# Reading the interface of a minibinder for a DUF1795 protein

The target, a DUF1795 domain-containing protein from Ferroacidibacillus organovorans: MIPSIQFQGAEHCAFYFEDVHLMLVQFERESFRMLYLLTGQTGDALTLSFPGSLYTEQVMEQVERIFFVELNELQREPVRLALGAYFPVGSNRVGAYYERGSDETTLYFLRIVGDAPDVTLETIEDPSEHRAVAEAFQTRYQNVFFIEK

The starting minibinder, 92 residues long: LSEENLEIILKKDDDSDYSMIEIRFSSEGIIIKVFMHNNGKVQVDLYDEDEDEDIFDESEEYDYEELLELLEDYDEFLGDLVERFLEAFFGR

Folding the sequences together gives this model.
């Protein structure tokens, strides 16, 4: 999700790691990435703080390999996704993803499997599991998601 | 200087004609403000809360390259941090 004020520059991606609102800042010229807490957002200001080295390492260990994802389908253009939220559902970890560069609000839910840092993504094929995941997402983020517009 | 207890405030158009990056190093008691004017000039105010004095002349205007050199000479981490944020959030 994007802050209410617009900045020019390299990519910066807000996301939730469980209940913590974070921003990943990525520079195109380098493979350098920075992780910040998103602690404030007003009409003309954005406040970021450093979340500490241990927390940064823990979060990045979980999400770095799965933050940006490309879904390839036969005879179709790839869909480029970014992580919007990382959250638990039962004993599973799930990522809610949005399409990069799209003005649509479609979310893609993918199951996160494996032990960090060797995490991977799986599609959720069972319709009842997908429904439960979507409901869990809505319950956890409904008030925050609508407020951050 | 280091990333410990680092806070960054990014403001766009908070006054009539400039943007600002404010960086607080709470462990060191240092506050840096970089004012970016629409004419392409920048000013810097570096304040040490423990000394209660400004370190740079805030009335001096610089080009971005001059500012970055000035900051890097003062502290390499600070110069790098400001450069990265100028690129990431202000397109510089």
């Amino acid at each position: 999700m994007i802050p209410s004020i617009q900045f020019q520059g390299a990519e910066h991606c807000a996301f939730y790691f469980e209940d913590v609102h974070l921003m990943l800042v990525q520079f195109e010229r380098e493979s350098f990435r920075m992780l910040y807490l998103l602690t404030g957002q007003t009409g003309d200001a954005l406040t970021l703080s450093f979340p500490g080295s241990l927390y940064t390492e823990q979060v990045m260990e979980q999400v770095e390999r799965i933050f940006f994802v490309e879904l390839n389908e036969l005879q179709r253009e790839p869909v480029r996704l970014a992580l919007g939220a990382y959250f638990p559902v039962g004993s599973n970890r799930v990522g809610a993803y949005y399409e990069r560069g799209s003005d649509e609000t479609t979310l893609y839910f993918l199951r996160i499997v494996g032990d960090a840092p060797d995490v991977t993504l799986e599609t959720i094929e069972d319709p009842s599991e997908h429904r439960a995941v979507a409901e869990a997402f809505q319950t956890r983020y409904q008030n925050v998601f609508f407020i951050e517009k | 200087l280091s990333e410990e207890n680092l806070e960054i405030i990014l403001k766009k158009d908070d006054d009539s004609d400039y943007s600002m990056i404010e960086i607080r190093f709470s462990s060191e008691g240092i506050i840096i403000k970089v004012f970016m004017h629409n004419n392409g000039k920048v000013q810097v105010d570096l304040y040490d809360e423990d000394e209660d004095e400004d370190i740079f002349d805030e009335s001096e205007e610089y080009d971005y390259e001059e500012l970055l050199e000035l900051l890097e000479d003062y502290d390499e981490f600070l110069g790098d941090l400001v450069e990265r944020f100028l690129e990431a959030f202000f397109g510089r």

The binder's first strand pairs with the target's backbone from Asp44 to Phe50. The end of its second helix lies against target Phe7, Val25, Phe27, Met34 and Tyr36, between the target loops around Gln8 and Glu30.

All structures and binding effects here are predicted by computation, not measured in a laboratory. Each candidate mutates the binder and is compared with the parent sequence, the best design up to that point.

## The helix face and the pairing strand

Candidate 1 changes arginine 84 to histidine and alanine 88 to serine. Both old residues touch target Phe27; Arg84 also meets target Phe32 and forms a salt bridge with Glu30, while Ala88 hydrogen-bonds to the target backbone at Ala10. Is binding lost?

Prediction: Yes, it declines, and the parent stays. Both residues still touch the ring of target Phe27, but the salt bridge and backbone bond disappear. Histidine probably lacks the reach and charge for target Glu30, and serine may be too polar for its surroundings.

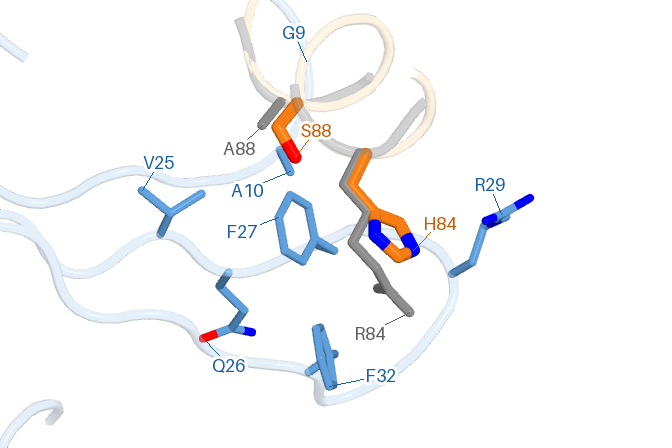
Arginine 84 to histidine and alanine 88 to serine near target Phe27 and Phe32, with old side chains gray, new ones orange and target residues blue. In every panel, a dashed line is a polar contact in that particular model; the text follows the consensus of the predictions, so the two can differ.

Candidate 2 changes leucine 6 to aspartate and leucine 81 to isoleucine. Leu6 shares a backbone bond with target Phe50, and Leu81 grazes target Met34 and Tyr36. What is the expected effect on binding?

Prediction: Essentially none, so the parent is kept. Asp6 loses the backbone bond, but it and Ile81 both rest against target Phe50, as binder Ile8 and Phe77 now do. These gains may offset losses along the strand.

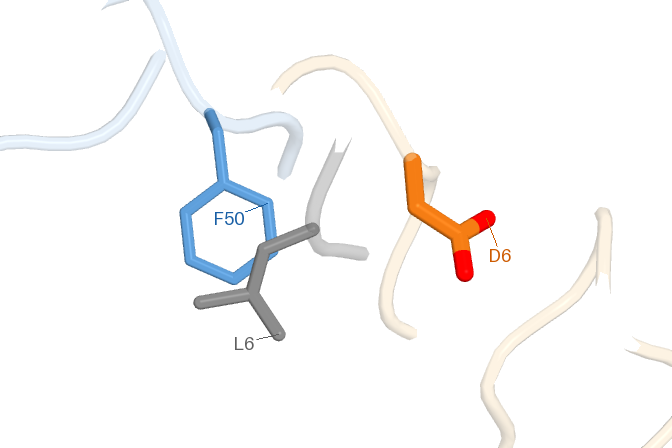
Leucine 6 to aspartate beside target Phe50.

Candidate 3 changes glutamate 3 to arginine and isoleucine 9 to asparagine. Glu3 leans on target Phe50, and Ile9 brushes target Leu46 and Thr47. Where does it land relative to the parent?

Prediction: Below it. Arg3 keeps the contact and Asn9 adds a hydrogen bond to target Thr47, but binder Phe85 leaves target Leu48. Asparagine favors strands less than isoleucine does, which may outweigh the extra bond.

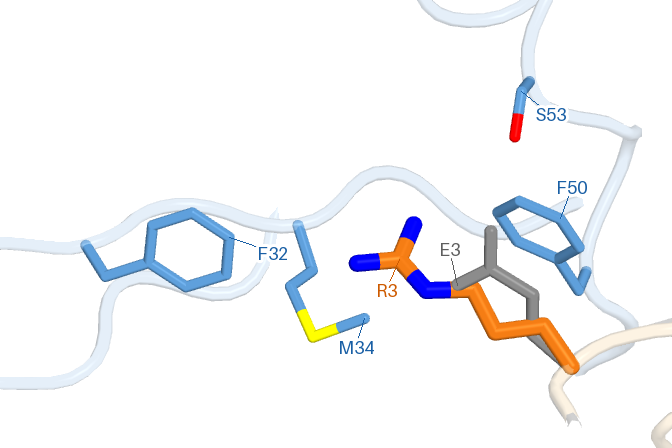
Glutamate 3 to arginine near target Phe50 and Ser53.

Candidate 4 changes isoleucine 8 to phenylalanine and glycine 91 to tyrosine. Ile8 sits against target Tyr36 and bonds to the backbone of Leu48; Gly91 bonds to the target backbone at Gln8. Does the binder attach better?

Prediction: No, far less well. No reliable bound arrangement emerges, so there are no contacts to interpret. Either new ring could be too bulky for its place.

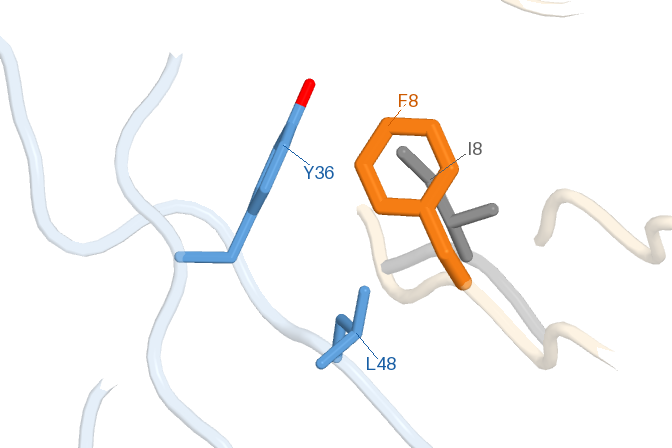
Isoleucine 8 to phenylalanine, with target Tyr36 and Leu48.

## The helix tip and its neighbors

Candidate 5 changes glutamate 7 to glutamine and phenylalanine 89 to isoleucine. Glu7 touches target Thr47. Phe89 reaches target Phe7, His12, Met23 and Val25 and bonds to the backbone of Gln8. Is binding lost?

Prediction: Yes, it weakens. Gln7 keeps its contact, but Ile89 only skims the target loop, although binder Ala88 picks up backbone bonds there. Isoleucine branches close to the backbone and may fit this helix end poorly.

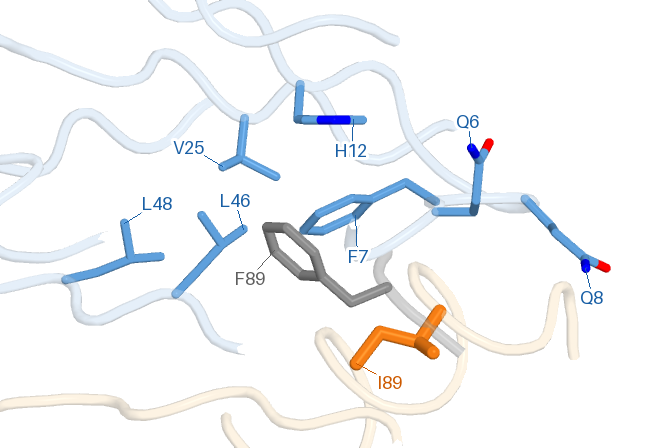
Phenylalanine 89 to isoleucine among target Phe7, Gln8, His12 and Val25.

Candidate 6 changes glutamate 7 to glutamine and alanine 88 to arginine. The old residues touch target Thr47 and Phe27 respectively, and Ala88 bonds to the backbone of target Ala10. What is the expected effect?

Prediction: Binding diminishes greatly. Gln7 still meets target Thr47. Arg88 gains a salt bridge with target Glu28 and a bond to the Gln26 backbone, yet loses Ala10. A long side chain probably keeps the helix from nestling against that loop.

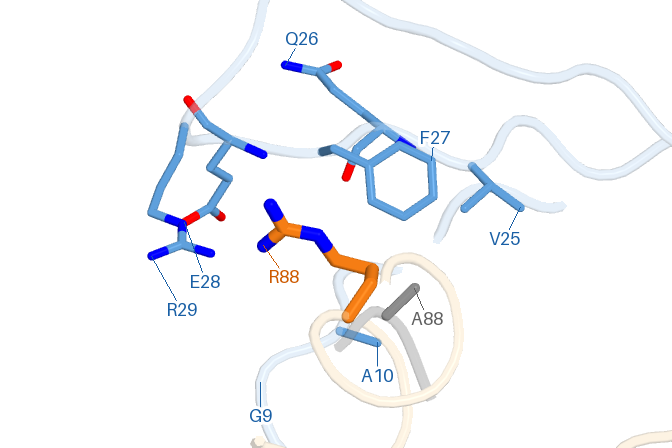
Alanine 88 to arginine near target Ala10, Gln26, Phe27 and Glu28.

Candidate 7 changes arginine 84 to phenylalanine and glycine 91 to threonine. Arg84 engages target Phe27, Phe32 and Glu30, and Gly91 bonds to target Gln8. Where does it land?

Prediction: Below the parent. Phe84 contacts target Val25 and Phe27 but cannot form the salt bridge. Both Thr91 and binder Phe89 lose their backbone bonds to target Gln8, perhaps because the turn needs glycine's flexibility.

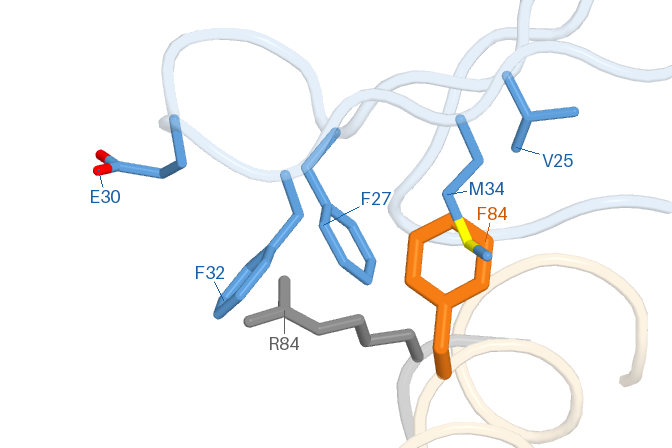
Arginine 84 to phenylalanine beside target Val25, Phe27, Glu30 and Phe32.

Candidate 8 changes phenylalanine 85 to tryptophan and phenylalanine 89 to leucine. Phe85 lies on target Met34, Tyr36 and Leu48, while Phe89 covers target Phe7, His12, Met23 and Val25. Does the binder attach better?

Prediction: Yes, and this becomes the parent sequence. Trp85 keeps its neighbors, adds target Phe7 and hydrogen-bonds to Tyr36. Leu89 retains only target Phe7 and the Gln8 backbone bond, and binder Ala88 gains both. The larger ring and smaller neighbor may share the hydrophobic surface better, though neither mutation is tested alone.

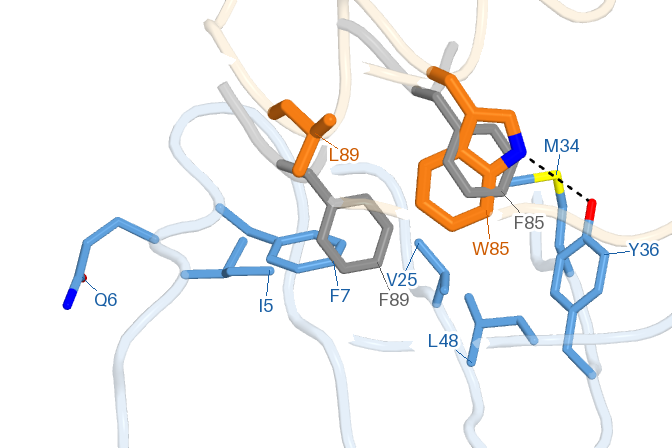
Phenylalanine 85 to tryptophan and phenylalanine 89 to leucine against target Phe7, Met34, Tyr36 and Leu48.

## The charged rim and nearby positions

Candidate 9 changes isoleucine 8 to valine and glutamate 87 to tyrosine. Ile8 touches target Tyr36. In this parent, Glu87 rests on target Phe27, near the similarly charged Glu30. Is binding lost?

Prediction: Yes, it drops, and the parent stays. Val8 keeps its backbone bond but leaves target Tyr36, and Tyr87 moves to target Gly9 and Arg29. Binder Trp85 loses target Met34 and its hydrogen bond to Tyr36, suggesting a shifted helix.

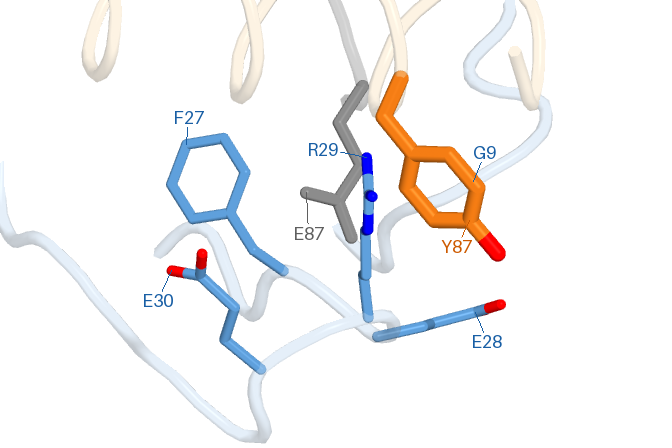
Glutamate 87 to tyrosine near target Gly9, Phe27, Arg29 and Glu30.

Candidate 10 changes phenylalanine 90 to methionine and arginine 92 to leucine. Phe90 hardly reaches target Gln8, and Arg92 lies against target Arg29, another positive charge. What is the expected effect?

Prediction: Binding is enhanced, and both mutations enter the parent sequence. Met90 and Leu92 make only glancing contact with those same target residues. Relief of charge repulsion is a plausible reason, but a contribution from Met90 cannot be excluded.

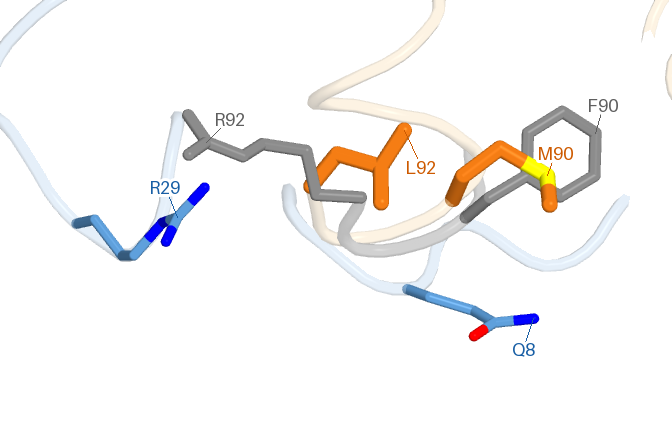
Phenylalanine 90 to methionine and arginine 92 to leucine by target Gln8 and Arg29.

Candidate 11 changes serine 19 to tyrosine and glutamate 87 to tyrosine. Ser19, on the second strand, has no stable target contact; Glu87 touches target Phe27. Where does it land?

Prediction: Below the parent. Tyr19 grazes target Ile5 and Gln6, and Tyr87 settles on target Gly9, Glu28 and Arg29. Binder Trp85 again loses target Met34, and binder Ala88 loses target Phe7 and Ala10. The bulky ring at 87 may be unseating the helix.

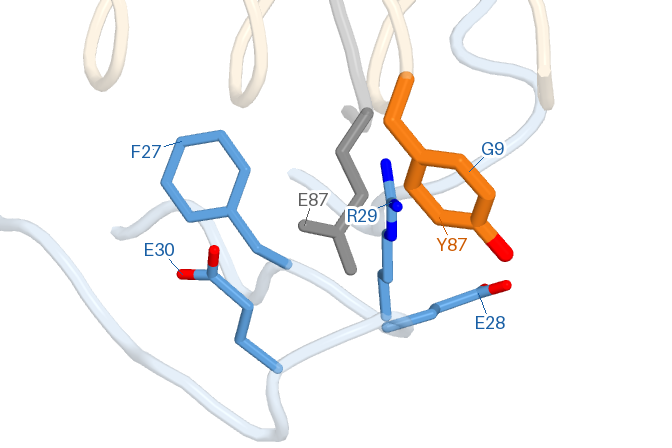
Glutamate 87 to tyrosine, with target Gly9, Phe27, Glu28 and Arg29.

Candidate 12 changes leucine 81 to phenylalanine and alanine 88 to arginine. Leu81 brushes target Tyr36. Ala88 fits against target Phe7 and Phe27, with backbone bonds to Gln8, Gly9 and Ala10. Does the binder attach better?

Prediction: No, much less well. Phe81 remains peripheral, while Arg88 trades those backbone bonds for a bond to target Gln26, and binder Arg84 loses its salt bridge. Crowding at 88 is the likely cause, since this arginine accompanies a large drop with different partner mutations.

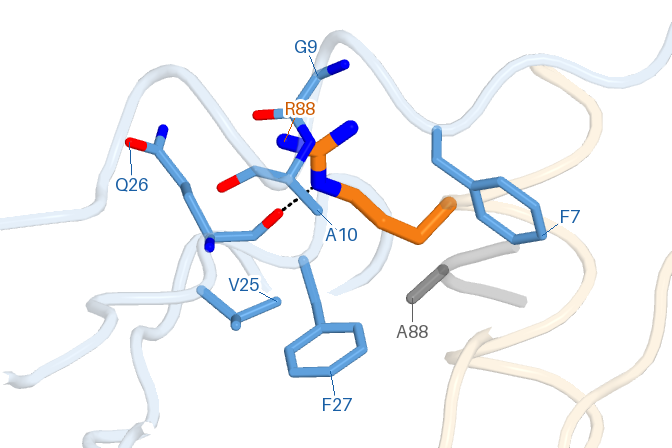
Alanine 88 to arginine among target Phe7, Ala10, Gln26 and Phe27.

## The strand, its loop and the rim

Candidate 13 changes aspartate 13 to leucine and glutamate 87 to glutamine. The old residues sit near like charges, target Asp44 and Glu30 respectively, and Glu87 touches target Phe27. Is binding lost?

Prediction: Yes, it falls steeply. The binder docks differently, with Leu13 on target Ala14 and Gln87 making no lasting contact. An exposed leucine may favor another placement, but the contacts do not settle the cause.

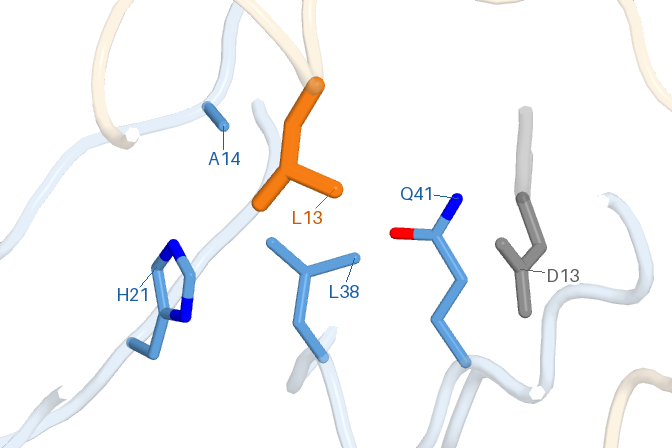
Aspartate 13 to leucine near target Ala14, His21 and Leu38, with the old binder laid onto the new pose.

Candidate 14 changes leucine 6 to methionine and isoleucine 8 to valine. The old residues touch target Phe50 and Tyr36 and bond to the backbone of Phe50 and Leu48 respectively. What is the expected effect?

Prediction: No appreciable change, so the parent is kept. Both positions hold their contacts, and Met6 also reaches target Tyr36. The longer methionine may make up for the smaller valine.

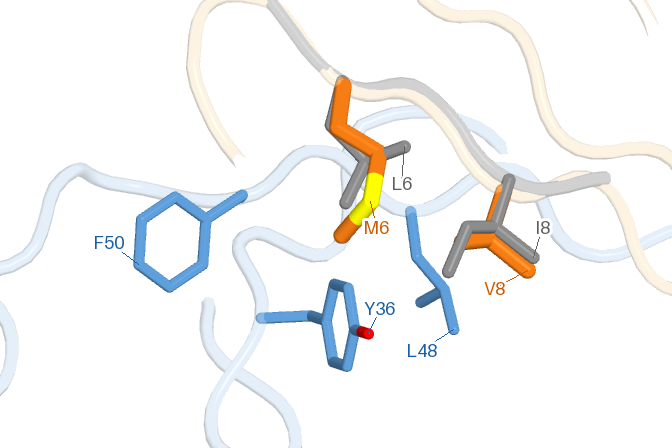
Leucine 6 to methionine and isoleucine 8 to valine against target Tyr36, Leu48 and Phe50.

Candidate 15 changes lysine 12 to arginine and aspartate 14 to glutamate. Lys12 touches target Ile5 and bonds to the backbone of Asp44, a target residue that Asp14 only brushes. Where does it land?

Prediction: On par, and neither mutation is adopted. Arg12 leaves target Ile5 but keeps the backbone bond, while Glu14 approaches the like charge of target Asp44. This loop seems to tolerate mutations that preserve charge.

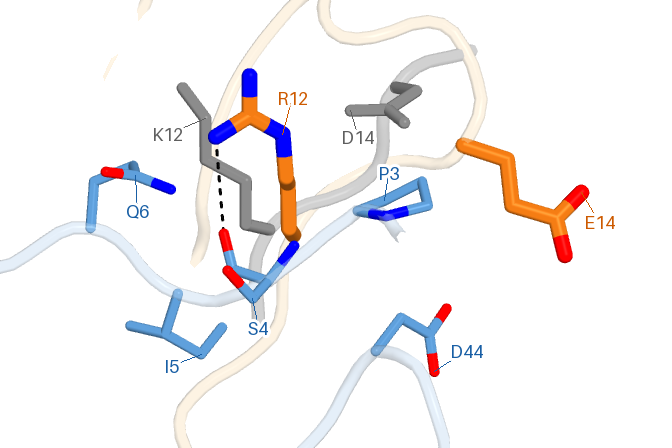
Lysine 12 to arginine and aspartate 14 to glutamate near target Ile5 and Asp44.

Candidate 16 changes leucine 6 to serine and glutamate 87 to tyrosine. Leu6 contacts target Phe50 through side chain and backbone, and Glu87 rests on target Phe27. Does the binder attach better?

Prediction: No, less well. Ser6 loses its grip on target Phe50. Tyr87 hydrogen-bonds to target Arg29, but binder Trp85 again loses target Met34, along with its bond to Tyr36. Because Asp6 was tolerated earlier, the tyrosine is the likelier cause.

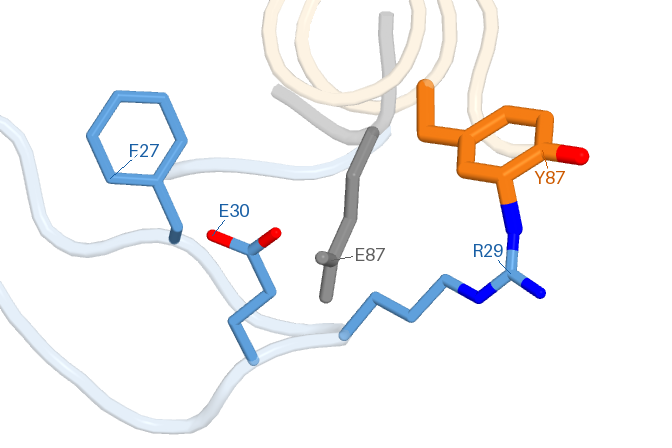
Glutamate 87 to tyrosine beside target Phe27, Arg29 and Glu30.

Candidate 17 changes lysine 12 to arginine and aspartate 13 to serine. Lys12 contacts target Ile5 and Asp44, and Asp13 lies near the same acidic residue. Is binding lost?

Prediction: No, it is preserved, and the parent stays. Arg12 keeps its backbone bond and shifts to target Pro3, which Ser13 grazes. Binder Asp14 now approaches target Asp44, so the repulsion may simply have moved.

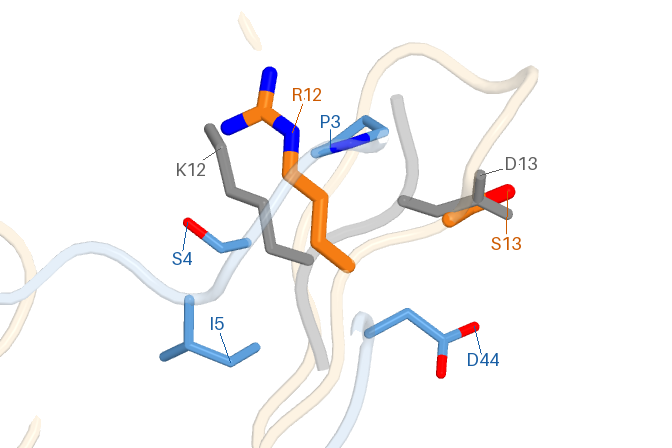
Lysine 12 to arginine and aspartate 13 to serine near target Pro3, Ile5 and Asp44.

## What this target wants

The best design is candidate 10: LSEENLEIILKKDDDSDYSMIEIRFSSEGIIIKVFMHNNGKVQVDLYDEDEDEDIFDESEEYDYEELLELLEDYDEFLGDLVERWLEALMGL

It carries phenylalanine 85 to tryptophan, phenylalanine 89 to leucine, phenylalanine 90 to methionine and arginine 92 to leucine. Its interface is confidently modelled, and it is predicted to bind far better than the starting design.

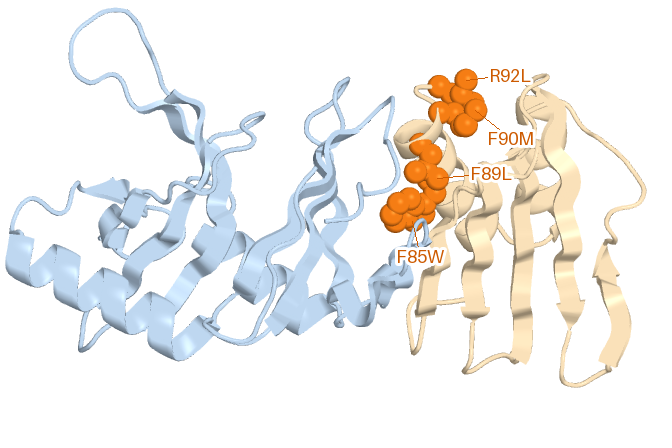
The final complex, with the target pale blue, the binder pale orange and side chains that differ from the start as orange spheres.

The predictions favor a binder strand that pairs with the target backbone through positions 6, 8, 10 and 12, with a modest aliphatic side chain at 8 against target Tyr36. Position 6 and the loop at 12 to 14 allow some variety.

On the helix, they favor Trp85 together with Leu89 over the hydrophobic patch around target Phe7 and Tyr36. A small Ala88 lets the backbone meet target Gln8 to Ala10, and Arg84 combines aromatic packing with a salt bridge to target Glu30. Glu87 and Gly91 are best retained, and Met90 with an uncharged residue at 92 suits the end near target Arg29.

The features to avoid, each seen only alongside another mutation, are arginine at 88, tyrosine at 87, isoleucine at 89, loss of Arg84, and aromatic rings at 8 and 91 together. Removing a like charge or adding a hydrogen bond does not ensure better predicted binding if the helix loses its seat.